The starting design is an antibody Fv modelled against a response regulator from Rhodobacterales, sitting across a target helix and its neighbouring loops.

Target: MIPAIVVDDVAADRYIARRRLAKSQAFAPVEESPDGASFLERFFTDGGLTATLSGAQSPCLVLMDINMPGMNGFETLEEMQRRIHALPGKGSEVLVMMYTSSDNPLDKSRAADFPIVRHYIVKPLSDASVAQIIEECRSARLH

Starting design: VH: DVQLQQSGAELVRPGASVKLSCKASGYTFTDGHIHWVKQTPVHGLEWIGAIFPDDDDTAYSQKFKGKATKTADKSSSTAYMELRSLTSEDSAVYYCTIQQTGSRNFFYWGQGTLVTVSS VL: DIVMTQSPKSMSMSVGERVTLSCKASENISNFLSWYQQKPEQSPKLLIYGASNRATGVPDRFTGSGSATDFTLTLSSVQAEDLADYYCGQNKSLPHTFGAGTKLELK

Numbering runs sequentially along each chain. Binder residues are marked heavy or light, and all others belong to the target. Heavy CDR-H2 lies along Ala12, Tyr15, Ile16 and Arg20, heavy CDR-H3 reaches Asp9 and Asp13, and the light chain meets Ala11, Arg14 and Pro34. Every structure and outcome here is computed, and none comes from a binding measurement.

## Round 1

The swaps are heavy G102R and light N31F. The glycine's backbone hydrogen-bonds to Asp13, and the asparagine grazes Pro69. Is the pair affinity-enhancing, affinity-reducing or affinity-neutral?

Result: Predicted to be sharply affinity-reducing. No reliable pose emerges. Arginine may not fit where glycine approaches the target so closely, though either swap could be responsible.

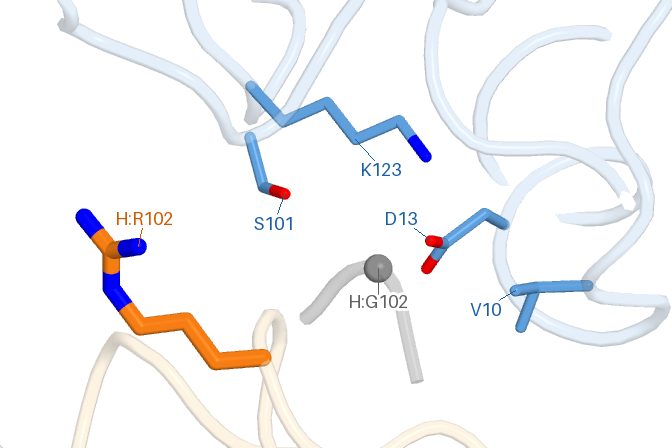
Heavy G102R laid onto the earlier pose near Asp13 and Ser101, with the old side chain gray, the new orange and target residues blue. Here and below, any dashes link polar atoms that lie close in one sampled model; the discussion ignores those that don't recur across predictions.

## Round 2

Heavy D55S and G102L come with light S93N and L94E. Heavy Asp55 brushes Arg20 and Lys23, heavy Gly102 bonds to Asp13, light Ser93 skims Ala11 and Arg14, and light Leu94 rests against Ala11 and Tyr15. What's the likely effect?

Result: A large predicted loss in binding. The variant cannot be placed confidently. Crowding at heavy 102 or a charge replacing light Leu94's nonpolar contact could explain it.

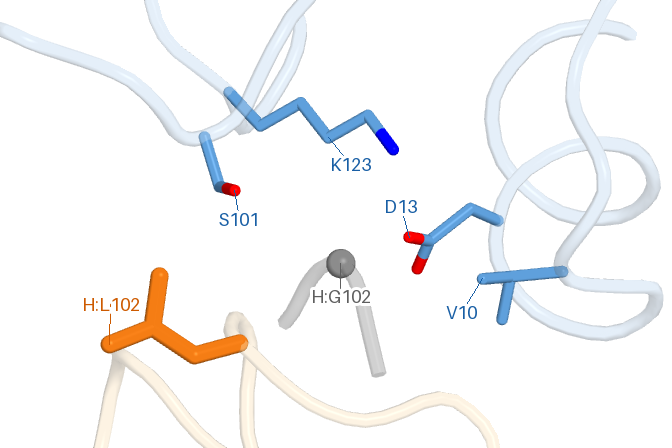
Heavy G102L laid onto the earlier pose near Val10 and Asp13.

## Round 3

Heavy D55Q replaces the aspartate brushing Arg20 and Lys23, and light S93D replaces the serine skimming Ala11 and Arg14. Would they be worth keeping?

Result: Yes, predicted binding improves, and both enter the running best. Heavy Gln55 packs against Ile16 and Pro124 and hydrogen-bonds to Arg20, while light Asp93 forms a salt bridge with Arg14. Heavy Asp57 switches from Arg20 to Arg19. The gains apparently outweigh losing the links from heavy His33 to Asp13 and heavy Asp54 to Arg20.

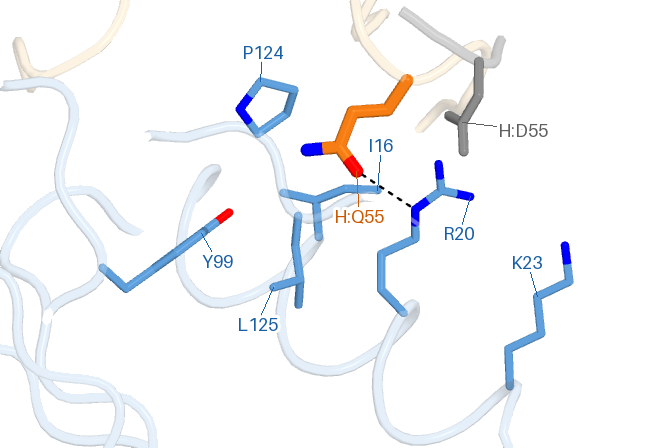
Heavy D55Q with Ile16, Arg20 and Pro124.

## Round 4

Heavy Q55D and light D93S reverse those swaps, while heavy D57L replaces the aspartate touching Ile16 and pairing with Arg19. Does binding go up, down or stay flat?

Result: Down, in the prediction. Heavy Leu57 lies against Ile16 and Arg19, and heavy Asp55 makes a backbone hydrogen bond with Arg20. The salt bridges to Arg14 and Arg19 disappear, a plausible cost on this arginine-rich helix.

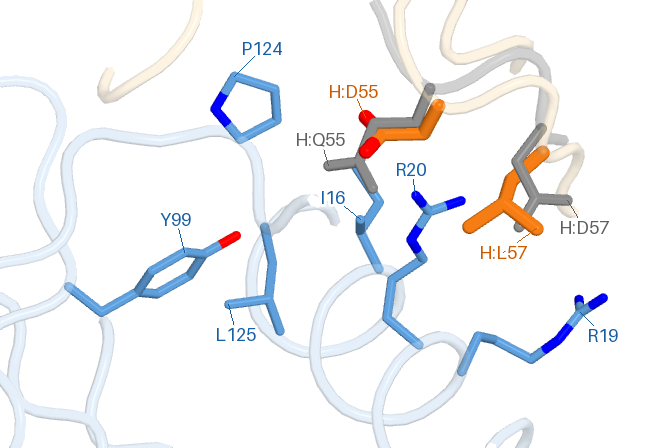
Heavy Q55D and D57L with Ile16, Arg19 and Arg20.

## Round 5

Heavy D57E lengthens the acid beside Ile16 and Arg19, and heavy T101E replaces a threonine just reaching Ser101. Which bin fits: stronger binder, weaker binder or no change?

Result: Weaker binder, as modelled. Heavy Glu57 bridges to both Arg19 and Arg20, and heavy Glu101 meets Ser101, while heavy Asp54 leaves Pro124. These mostly favorable-looking contacts do not explain the decline.

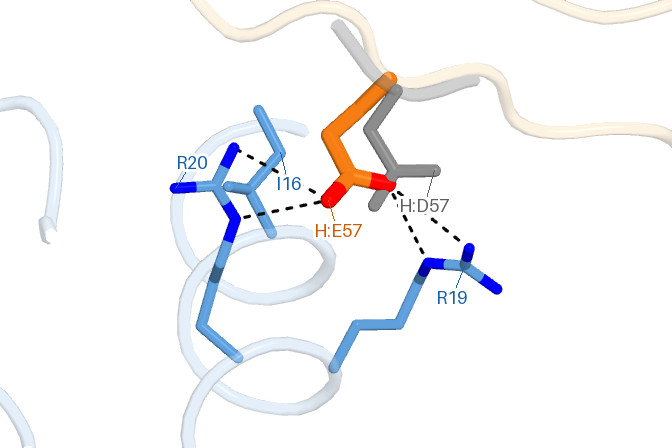
Heavy D57E with Ile16, Arg19 and Arg20.

## Round 6

Heavy D31L, H33V and T101I join light L33V. Heavy His33 grazes Ala12 and Asp13, heavy Thr101 grazes Ser101, and the other two have no lasting target contact. Is this set affinity-enhancing, affinity-reducing or affinity-neutral?

Result: Predicted to be affinity-enhancing, so all four carry forward. Heavy Leu31 and Ile101 both settle against Pro124, the isoleucine also meeting Lys123, while neither valine engages the target. Heavy Asp54 and Asp57 regain Arg20 as heavy Gln55 loses its hydrogen bond and its packing against Ile16 and Pro124. Covering the nonpolar proline ring with hydrophobic side chains may help, but no swap is isolated.

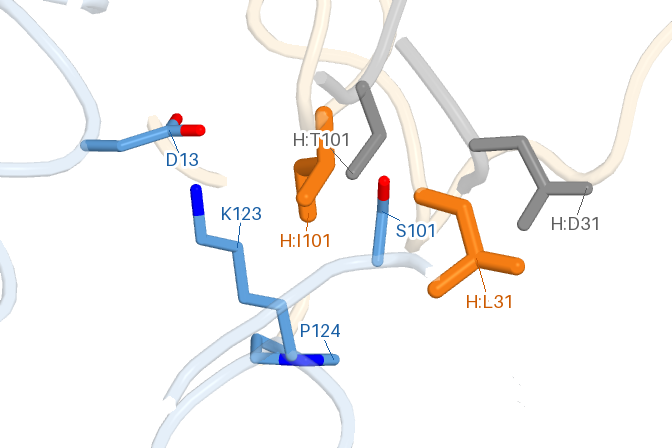
Heavy T101I and D31L with Lys123 and Pro124.

## Round 7

The swaps are heavy D57Y and R104P with light N31H and L94V. Heavy Asp57 pairs with Arg20, heavy Arg104 pairs with Asp9, light Asn31 brushes Pro69, and light Leu94 contacts Ala11 and Tyr15. What effect is likely?

Result: A steep loss in predicted binding, with no dependable pose. Removing charged partners for both Arg20 and Asp9 is a likely cause, and proline may also distort the loop.

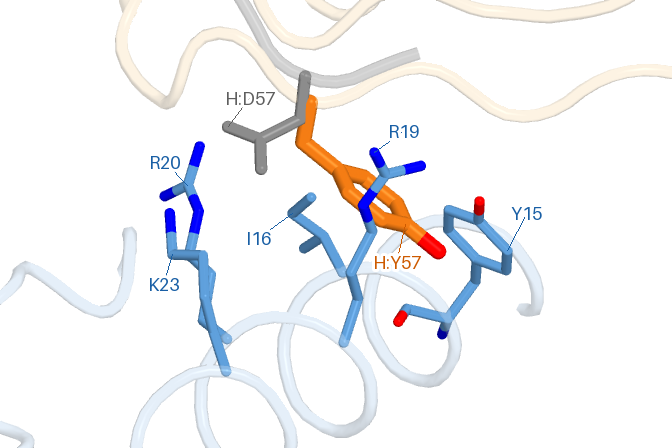
Heavy D57Y laid onto the earlier pose near Ile16 and Arg20.

## Round 8

Heavy H35V, F52T, T58L and Q99M arrive together. The histidine skims Ala12, and the phenylalanine covers Ala12, Tyr15 and Ile16. The threonine makes backbone hydrogen bonds with Tyr15 and Arg19, and the glutamine hydrogen-bonds to Asp13. Are these worth adopting?

Result: No, computed binding declines greatly. Heavy Thr52 retains only Ile16, and heavy Met99 loses the Asp13 bond. Heavy Leu58 takes up the phenylalanine's former partners, but apparently cannot make up for the missing ring and hydrogen bonds.

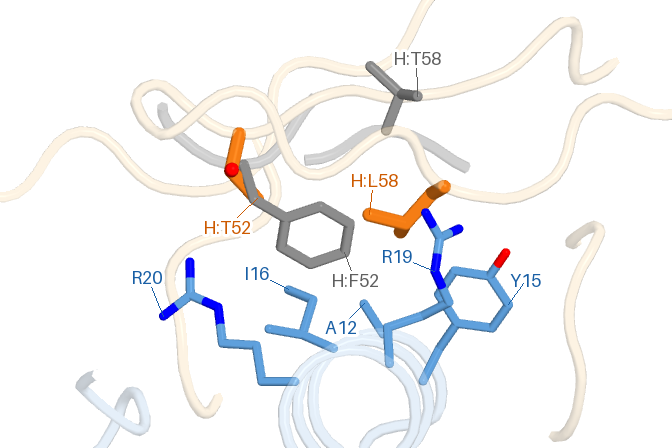
Heavy F52T and T58L with Ala12, Tyr15 and Ile16.

## Round 9

Heavy D56G and Q100K change residues without steady target contacts, and light H96L changes one that only grazes Ala11. Up, down or flat?

Result: Predicted binding goes up, and all three join the running best. None of the new residues holds onto the target, although light Lys92 gains contact with Pro34. The contacts offer little explanation; altered loop shape or charge may contribute.

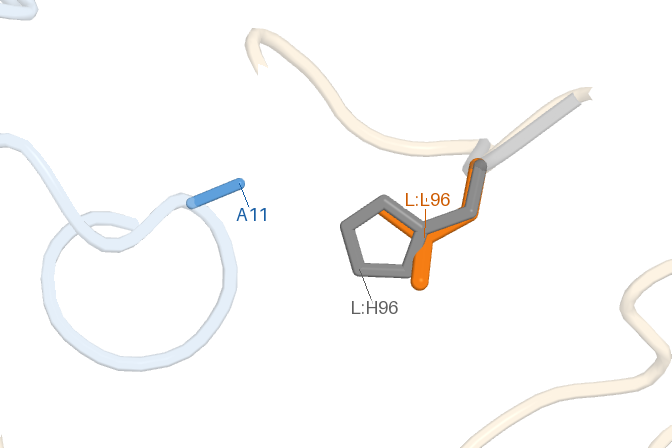
Light H96L with Ala11.

## Round 10

Heavy Q99R and G102S alter residues that hydrogen-bond to Asp13. Light F32L replaces a ring against Asp9 and Pro34, and light L94I reshapes the side chain at Ala11 and Tyr15. Stronger binder, weaker binder or no change?

Result: A much weaker binder is predicted. Heavy Arg99 forms a salt bridge with Asp13, and both light positions keep their partners. However, heavy Ser102 loses the backbone bond, heavy Phe52 and Thr58 lose Tyr15, and heavy Asp54 loses Arg20, suggesting a shifted fit along the helix.

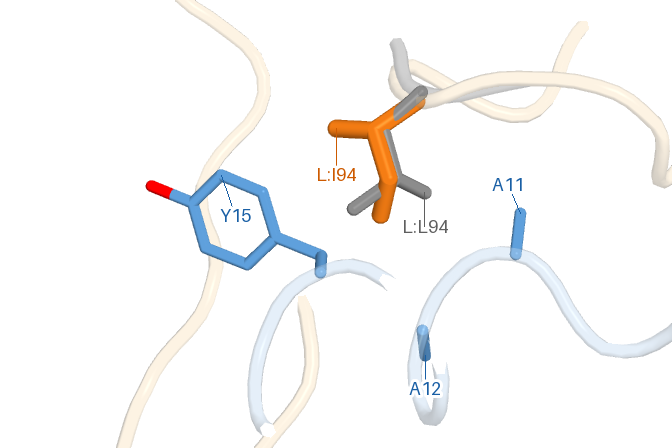
Light L94I with Ala11, Ala12 and Tyr15.

## Round 11

Heavy G102Y and R104V accompany light N31D and F32L. The glycine bonds to Asp13, the arginine holds Asp9 and Val10, the asparagine brushes Pro69, and the phenylalanine meets Asp9 and Pro34. Does the set enhance affinity, reduce it or leave it alone?

Result: It greatly reduces predicted affinity. Heavy Tyr102 merely skims Ser101, heavy Val104 disengages, light Leu32 moves to Pro69, and heavy Ile101 leaves Lys123 and Pro124. CDR-H3 seems to lose much of its grip.

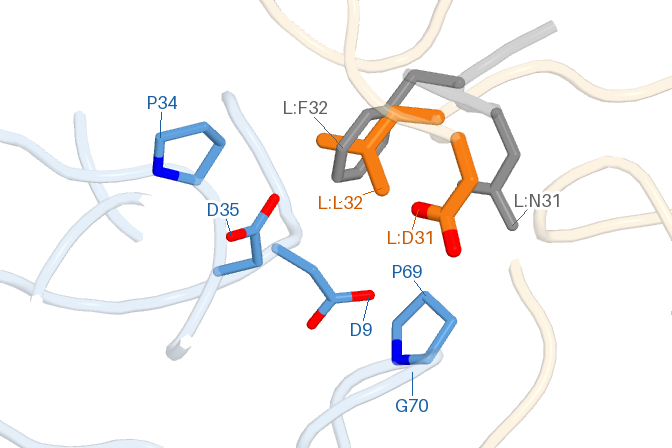
Light F32L and N31D with Asp9, Pro34 and Pro69.

## Round 12

Heavy Q55D, Q99N and R104S shorten side chains that respectively lean on Arg20, hydrogen-bond to Asp13 and pair with Asp9. What's the likely effect?

Result: A large loss in binding is expected. Heavy Asp55 gains a salt bridge to Arg20, but heavy Asn99 drops Asp13 and heavy Ser104 keeps only Val10. The shorter side chains probably cannot reach the target's acids.

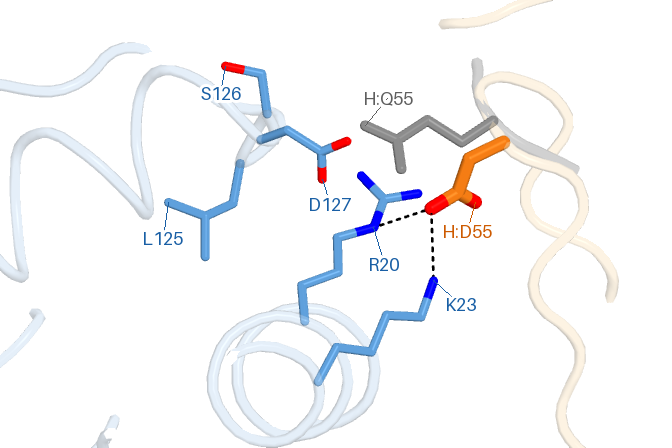
Heavy Q55D with Arg20 and Lys23.

## Round 13

Heavy F52V comes with light N31M and L94V. The phenylalanine covers Ala12, Tyr15 and Ile16, the asparagine grazes Pro69, and the leucine meets Ala11 and Tyr15. Would these be worth keeping?

Result: No, modelled binding declines severely, and no trustworthy pose remains. The smaller valines may leave the nonpolar surface around Tyr15 poorly covered.

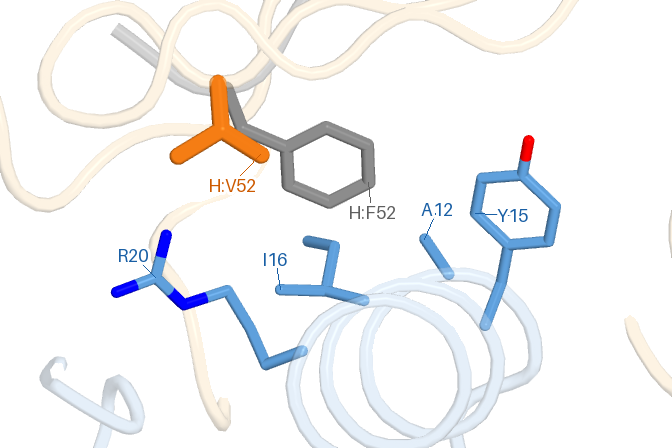
Heavy F52V with Ala12, Tyr15 and Ile16.

## Round 14

Heavy D57Q, A59L and R104N join light F32K. The aspartate pairs with Arg20 and Lys23, the alanine touches Tyr15, the arginine pairs with Asp9, and the phenylalanine meets Asp9 and Pro34. Up, down or flat?

Result: Far down, by prediction. Heavy Gln57 and Asn104 offer hydrogen bonds in place of salt bridges, and light Lys32 misses Pro34. Heavy Leu59 keeps Tyr15, but heavy Phe52 and Thr58 lose it. Lost charge pairing and crowding near Tyr15 could both contribute.

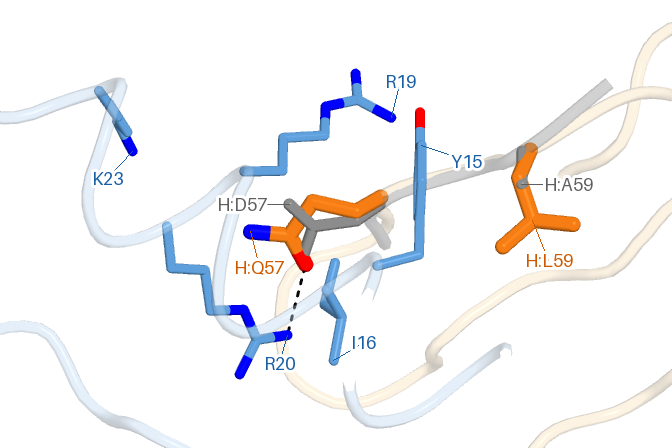
Heavy D57Q and A59L with Tyr15, Ile16 and Arg20.

## Round 15

Heavy Q55G, D57G and A59G remove side chains that together contact Tyr15, Ile16, Arg20 and Lys23. Light F32W enlarges the ring at Asp9 and Pro34. Stronger binder, weaker binder or no change?

Result: A far weaker binder in the model, with no convincing pose. The glycines probably sacrifice contacts and loosen CDR-H2, while tryptophan's share is unknown.

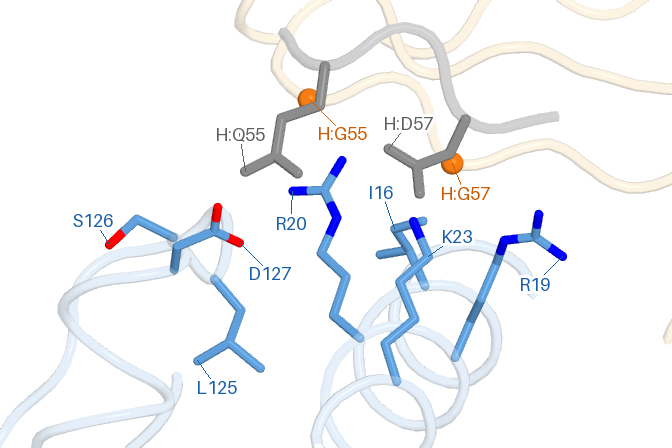
Heavy D57G and Q55G laid onto the earlier pose near Ile16, Arg20 and Lys23.

## What the target wants

The overall best is the round 9 design, predicted to bind far better than the start, with a confidently modelled interface. It carries heavy D31L, H33V, D55Q, D56G, Q100K and T101I, plus light L33V, S93D and H96L.

Final design: VH: DVQLQQSGAELVRPGASVKLSCKASGYTFTLGVIHWVKQTPVHGLEWIGAIFPDQGDTAYSQKFKGKATKTADKSSSTAYMELRSLTSEDSAVYYCTIQKIGSRNFFYWGQGTLVTVSS VL: DIVMTQSPKSMSMSVGERVTLSCKASENISNFVSWYQQKPEQSPKLLIYGASNRATGVPDRFTGSGSATDFTLTLSSVQAEDLADYYCGQNKDLPLTFGAGTKLELK

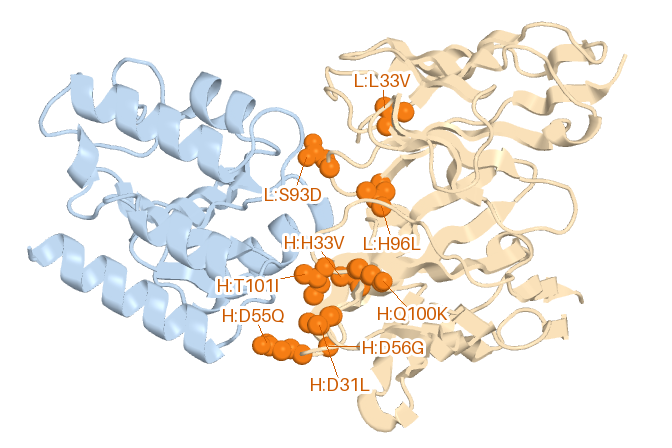
The final complex, with the target pale blue, the binder pale orange and side chains that differ from the start as orange spheres.

The predictions favor hydrophobic cover over Ala11, Ala12, Tyr15 and Ile16, supplied by the ring of heavy Phe52, light Leu94 and a small heavy Ala59. At the flanks, they favor heavy Ile101 against Pro124 and light Phe32 against Pro34.

They also favor matched charges: heavy Asp54 and Asp57 near Arg20 and Lys23, light Asp93 at Arg14, and heavy Arg104 at Asp9. Neutral heavy Gln55 rests on Arg20, while Asp13 takes hydrogen bonds from heavy Gln99 and the backbone of heavy Gly102.

The predictions argue against adding a side chain at heavy 102, shrinking heavy Phe52, or replacing heavy Asp57, heavy Gln99, heavy Arg104, light Phe32 or light Leu94. Every variant doing so fares worse, although swaps always come in groups, so each position's importance remains an inference.